The target is a bacterial acylphosphatase: MCTDFVRFRVIVTGLVQGVGFRYFVQERAVSLGVTGWVRNLRDGRVEAEIEGDSDLVNMLIDAMREGPTFSHVESVQAFPLSGGRHHSDFRIAPNGQ

The starting binder is a nanobody (VHH): EVQLVESGGGLVQTGDSLRLSCAASGSDLSLATSAWFRQAPGKQRELVARVRADGITAYADFAKVRFTISRDTAKQTVYLQMSSLRPEDTAVYYCAVLLGLKEYWGQGTQVTVSS

In silico complex, binder last:
């Protein structure tokens, strides 16, 4: 039985913009019940904040390592965040720096 | 119906150049991300190059120096210019288009590079 709630800041590096990456992440997150957001960064990376049950969050991170067909993922870095639930849905956020 | 038809493949020798063409119908390439993929025997399909709707290109590491993707939205055609070809470039090359969230694929064109 895994009941841990976790939160991560995630940075995806590679050929990950203009290939449907944000919609890929949102679709997977909604299917898994993971909440948070995903956005493009100005430097070409994708950033996300994801939260939920640890097993489901890890499944989402694994999906991000694969990415959609037109992408080429070089790395996925996940940084733990503290606290309880911050989000009630999973949305595509405005672009970041 | 979106259709993609590749041409320009064939048998060439090491060091040769080759240009692949992909004619698109039923879509507007100015609104799509277009890409070339390849699949060698016994290997997984891999991205070669892509061009976004805004015209920005990106390449896999093996392709950065030797290959160039381009498109002509007036002719609705995507190109892959390949130079300095090597035997390891032997593969079926596929044109692909992402329009919205829908993927469209050509039938592929064989490129064989002999030593």
């Amino acid at each position: 039985m895994c009941t841990d709630f976790v939160r991560f800041r995630v940075i995806v590096t590679g050929l990950v913009q203009g290939v449907g990456f944000r919609y890929f992440v949102q679709e997977r997150a909604v299917s898994l019940g993971v909440t948070g957001w995903v956005r493009n960064l100005r430097d070409g990376r994708v950033e996300a904040e994801i939260e939920g049950d640890s097993d489901l969050v890890n499944m989402l991170i694994d999906a991000m390592r694969e990415g959609p067909t037109f992408s080429h993922v070089e790395s996925v870095q996940a940084f733990p965040l503290s606290g309880g639930r911050h989000h009630s849905d999973f949305r595509i956020a405005p672009n970041g720096q | 119906e979106v259709q993609l038809v590749e041409s320009g493949g064939g048998l060439v020798q090491t060091g040769d150049s080759l240009r692949l063409s992909c004619a698109a119908s039923g879509s507007d390439l100015s609104l799509a991300t277009s890409a070339w993929f390849r699949q060698a025997p016994g290997k997984q399909r891999e991205l070669v190059a892509r061009v976004r709707a805004d015209g920005i290109t990106a390449y896999a590491d093996f392709a950065k120096v030797r290959f160039t993707i381009s498109r002509d939205t007036a002719k609705q055609t995507v190109y892959l210019q390949m130079s300095s070809l090597r035997p390891e470039d032997t593969a079926v090359y596929y044109c692909a288009v992402l329009l919205g969230l829908k993927e469209y694929w050509g039938q592929g064109t064989q490129v064989t590079v002999s030593s």

The site brings together the target's L15, the loop from Q17 to G20, the helix residue Y23, and a second loop carrying T69 and F70, with H72 nearby. The binder's A35, F37, A96, L98 and E103 gather around F70, while its T33 hydrogen-bonds to the backbone of G18. Residues are numbered sequentially along each chain, not by an antibody scheme.

All structures and binding outcomes here are computer predictions, not measurements. Each candidate is compared with the parent, the best design so far.

## Candidate 1

Q: Does S34A/A35D/L101K favour or disfavour binding?

A: It is predicted to disfavour binding. In the parent's CDR1, S34 grazes the target's F70 and A35 rests against it, while L101 in CDR3 meets the target's Y23. The variant cannot be placed reliably, so its contacts are unknown. A charged aspartate beside an aromatic ring is a plausible liability, though any of the three mutations could contribute.

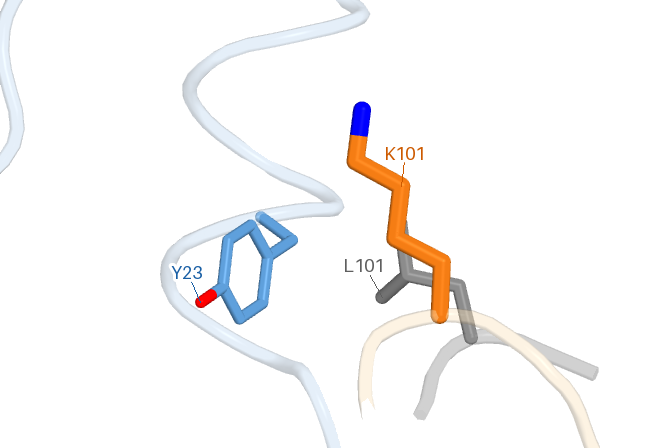
L101K beside the target's Y23, with the old side chain gray, the new one orange and target residues blue. Throughout, dashed lines are the polar contacts of just the one model drawn; the text counts only contacts that most of the models share.

## Candidate 2

Q: Would R52T/L98V outcompete the parent?

A: No, it is predicted to lose. R52 in CDR2 lies against the target's G18, and L98 in CDR3 touches both V19 and F70. Both replacements are shorter and may fall short of those partners, but the model offers no dependable arrangement to check.

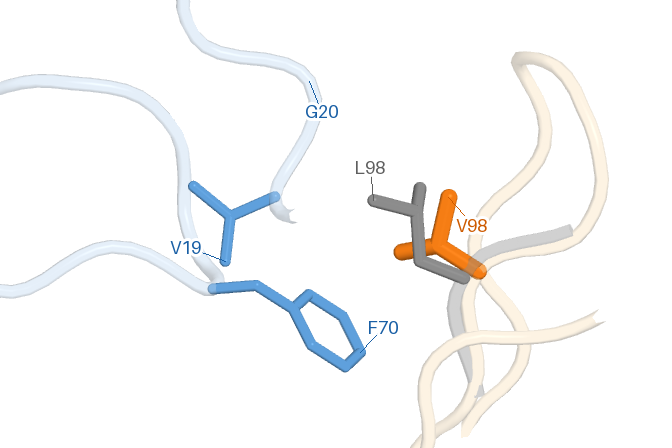
L98V laid onto the parent's pose, with the target's V19, G20 and F70.

## Candidate 3

Q: Does S34G/R50N/A96M weaken or strengthen the binder's grip?

A: It weakens the predicted grip. R50 in CDR2 contacts the target's V19, and A96 in CDR3 sits against F70. Asparagine offers V19 little nonpolar surface, methionine may crowd F70, and glycine may loosen CDR1. With the variant's docking uncertain, these remain guesses.

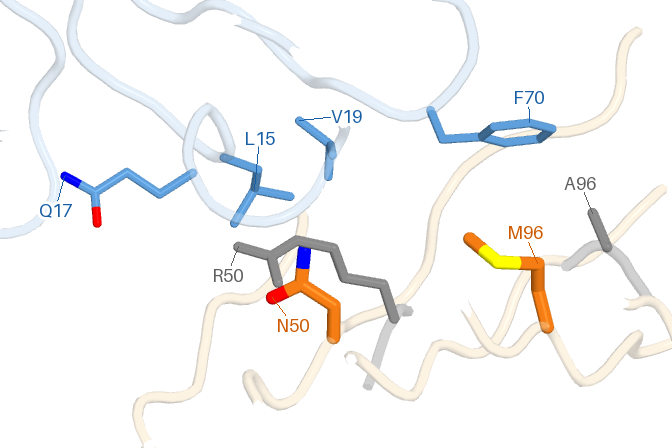
R50N and A96M with the target's L15, Q17, V19 and F70.

## Candidate 4

Q: Is R50K/V97Y/E103Y favourable or unfavourable for binding?

A: Unfavourable, by the prediction, and no clear binding mode emerges. In the parent's CDR3, V97 only brushes the target's F70, but E103 hydrogen-bonds to T69 and leans on both T69 and F70. Tyrosine may be unable to reproduce that geometry. Lysine at 50, meanwhile, keeps a positive charge near the nonpolar V19.

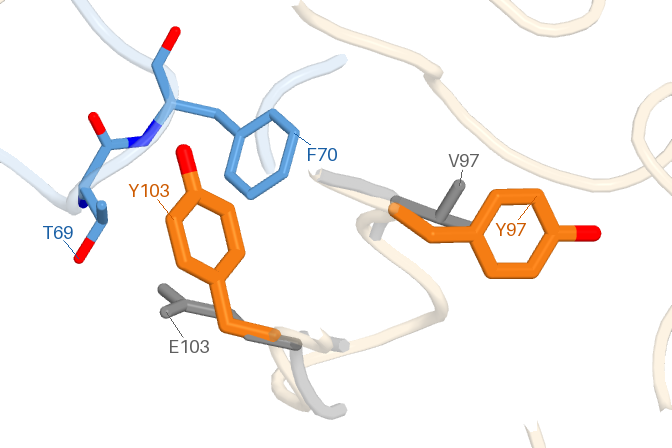
E103Y and V97Y laid onto the parent's pose, with the target's T69 and F70.

## Candidate 5

Q: Would L101Y/E103H beat the parent to the target?

A: No, the parent is expected to win. Tyrosine at 101 could in principle stack with the target's Y23, and histidine at 103 could hydrogen-bond to T69, but the model settles on no convincing complex. Replacing E103 is again a suspect, though its effect cannot be separated from that of L101Y.

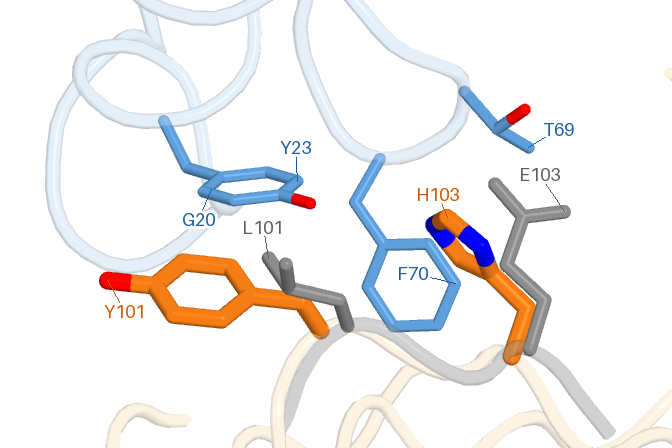
E103H and L101Y with the target's G20, Y23, T69 and F70.

## Candidate 6

Q: Does A35T/L101Q loosen or tighten the binder's hold?

A: It loosens the modelled hold. Both mutations put polar groups where nonpolar side chains meet target rings, at F70 and Y23 respectively. Threonine also branches close to the backbone and may not fit alanine's space. The new contacts are too uncertain to read.

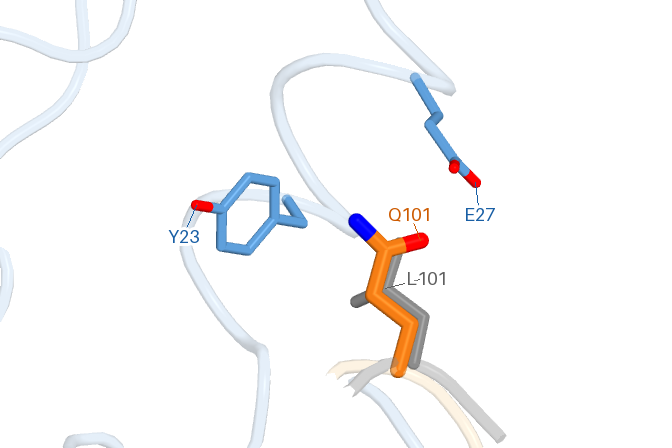
L101Q with the target's Y23 and E27.

## Candidate 7

Q: Does R50I/A96W help or hinder binding?

A: It is predicted to hinder it, and the variant finds no reliable position on the target. Isoleucine seems a reasonable partner for the target's V19, but tryptophan adds a great deal of bulk where alanine already reaches F70. Crowding at 96 could mask whatever position 50 contributes.

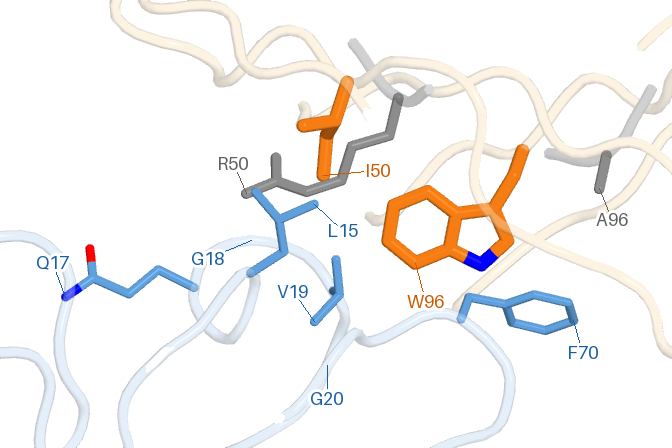
R50I and A96W with the target's L15, Q17, G18, V19, G20 and F70.

## Candidate 8

Q: Would R50F/A53I/K102R outcompete the parent?

A: Yes, by a wide predicted margin. Where R50 touches only the target's V19, F50 reaches L15 as well, and an uncharged ring suits this pair of nonpolar side chains. Positions 53 in CDR2 and 102 in CDR3 have no consistent target contact before or after. That makes R50F the likeliest contributor, although it is not tested alone.

The gain comes despite the binder's D61 now lying near the target's E74, another negative charge. All three mutations carry forward into the new parent.

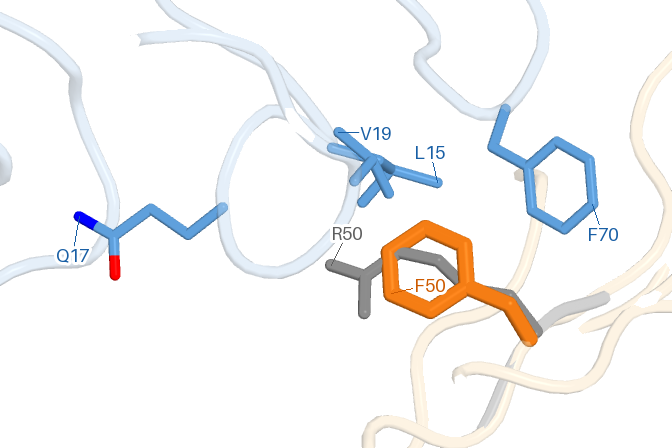
R50F with the target's L15, Q17, V19 and F70.

## Candidate 9

Q: Does A96I/L98I weaken or strengthen the grip?

A: It greatly weakens the predicted grip, leaving no trustworthy docking. Both positions contact the target's F70 in the parent, and L98 also meets V19. Isoleucine keeps them hydrophobic but adds bulk at 96 and shifts the branch point at 98, which suggests that shape matters here as well as chemistry.

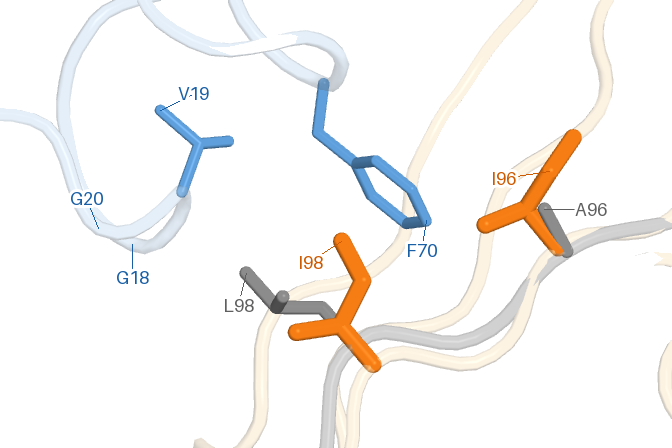
L98I and A96I laid onto the parent's pose, with the target's G18, V19, G20 and F70.

## Candidate 10

Q: Does A35F/F50Y favour or disfavour binding?

A: It strongly disfavours binding in the model, which cannot place the variant with confidence. A ring at 35 may collide with the target's F70, already within alanine's reach. Tyrosine at 50 brings a hydroxyl to the nonpolar L15 and V19 patch. Either could be costly.

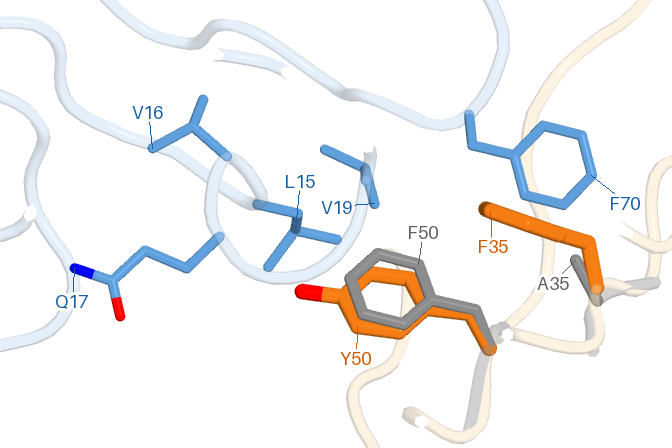
F50Y and A35F laid onto the parent's pose, with the target's L15, V16, Q17, V19 and F70.

## Candidate 11

Q: Would L98D/E103G win out over the parent?

A: No, it is expected to lose badly. Aspartate puts a charge where leucine bridges the target's V19 and F70, and glycine removes the side chain that serves T69 and F70. No credible complex results, plausibly because both mutations undercut the packing around F70.

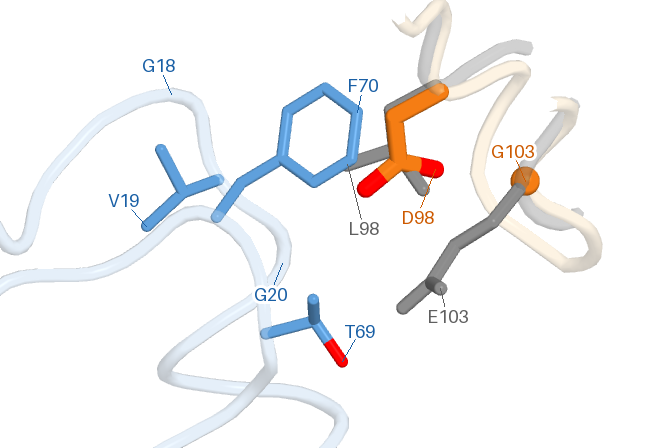
L98D and E103G laid onto the parent's pose, with the target's G18, V19, G20, T69 and F70.

## Candidate 12

Q: Does T33V/S34T/G100S slacken or firm up the grip?

A: The computed grip is much slacker. The parent's T33 touches the target's F70 and hydrogen-bonds to the backbone of G18. Valine, similar in shape but lacking the hydroxyl, keeps the F70 contact and loses the bond. The binder's R52 also loses touch with G18.

Positions 34 and 100 stay without a steady target partner, so a lost anchor on G18 is the likeliest explanation.

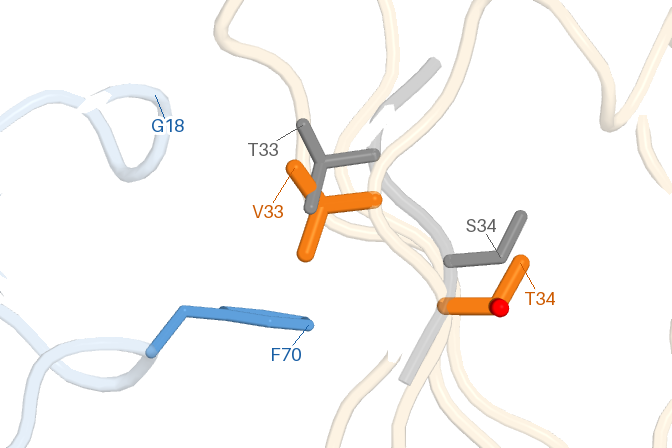
T33V and S34T with the target's G18 and F70.

## Candidate 13

Q: Is S30P/L101G good or bad for binding?

A: Very bad, according to the prediction. Glycine gives up L101's contact with the target's Y23, probably an important loss. Position 30 has no lasting contact either way, though proline could reshape CDR1. The binder's D61 is no longer close to the target's E74, but any relief from repulsion is not enough to compensate.

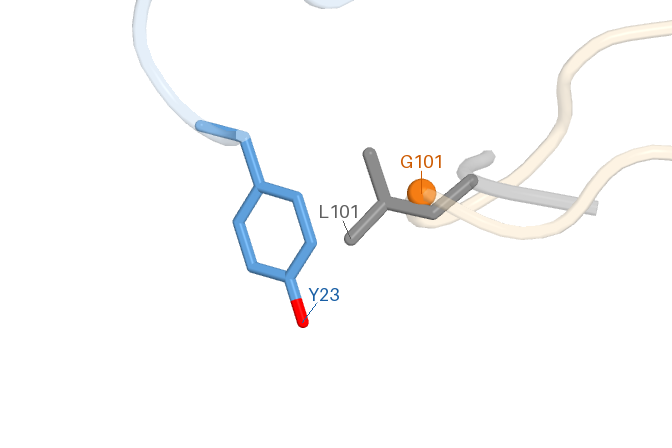
L101G with the target's Y23.

## Candidate 14

Q: Would A96V/L98S outcompete the parent?

A: No, it is predicted to fall far behind. Serine offers little to replace leucine against the target's V19 and F70, while valine adds bulk at 96, beside F70. As with the other changes at these positions, the variant's placement is unresolved, and the two effects cannot be separated.

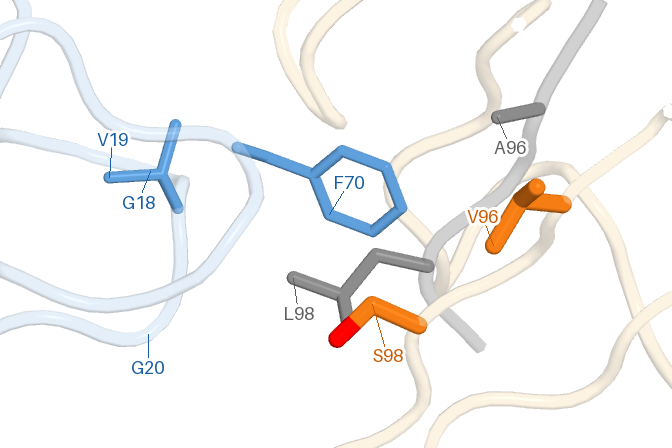
L98S and A96V laid onto the parent's pose, with the target's G18, V19, G20 and F70.

## Candidate 15

Q: Does G100D/L101R weaken or strengthen the grip?

A: It strengthens the predicted grip. R101 keeps leucine's contact with the target's Y23, and arginine's flat, charged tip can sit well against an aromatic ring. D100, like the glycine before it, has no regular target contact.

Since the partners are unchanged, the contacts alone do not explain the gain. Lysine at 101 appears in a losing candidate, but alongside A35D, so the role of charge stays open. Both mutations join the parent.

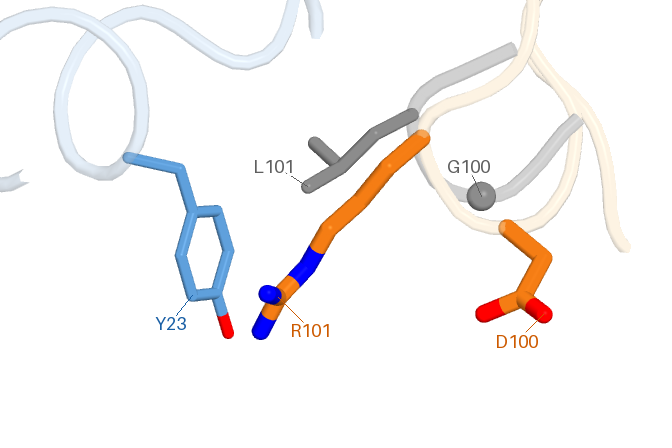
L101R and G100D with the target's Y23.

## Candidate 16

Q: Does F50S/A58L favour or disfavour binding?

A: It heavily disfavours predicted binding. Serine at 50 loses the target's L15 and V19, and the binder's E103 no longer nestles against T69. Leucine at 58 in CDR2 still meets L15, as alanine does, but apparently cannot make up for the missing ring. This supports the case for F50.

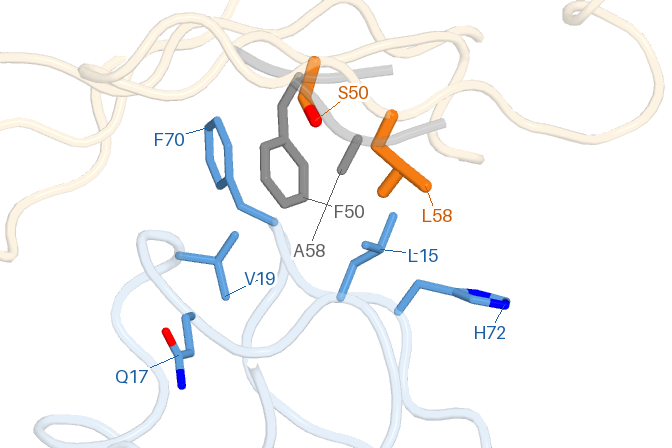
F50S and A58L with the target's L15, Q17, V19, F70 and H72.

## The resulting design

The best design overall is candidate 15, carrying R50F/A53I/G100D/L101R/K102R: EVQLVESGGGLVQTGDSLRLSCAASGSDLSLATSAWFRQAPGKQRELVAFVRIDGITAYADFAKVRFTISRDTAKQTVYLQMSSLRPEDTAVYYCAVLLDRREYWGQGTQVTVSS

It is predicted to bind far better than the starting nanobody, with moderate confidence in the modelled interface.

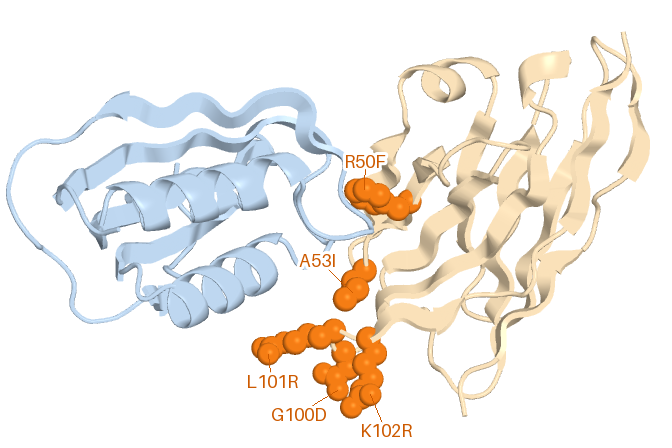
The final complex, with the target pale blue, the binder pale orange and side chains that differ from the start as orange spheres.

## What this target wants

The predictions favour a close fit around the target's F70. That means small alanines at binder positions 35 and 96, a leucine at 98 spanning V19 and F70, and the framework's F37 and W105 against the T69–F70 loop. For the target's L15 and V19, they favour phenylalanine at 50, with A58 alongside. At Y23, they favour a substantial side chain at 101, and the best result pairs arginine there with D100.

The preferred designs also keep their polar anchors: T33 bonded to the target's G18 backbone, with R52 against Q17 and G18, and E103 bonded to T69.

Every mutation here comes with at least one other, so these preferences are inferences. With that caveat, the predictions argue against enlarging 35 or 96, reshaping L98 or making it polar, shrinking 50 or 101 to a stub, and giving up the hydrogen bonds at 33 and 103.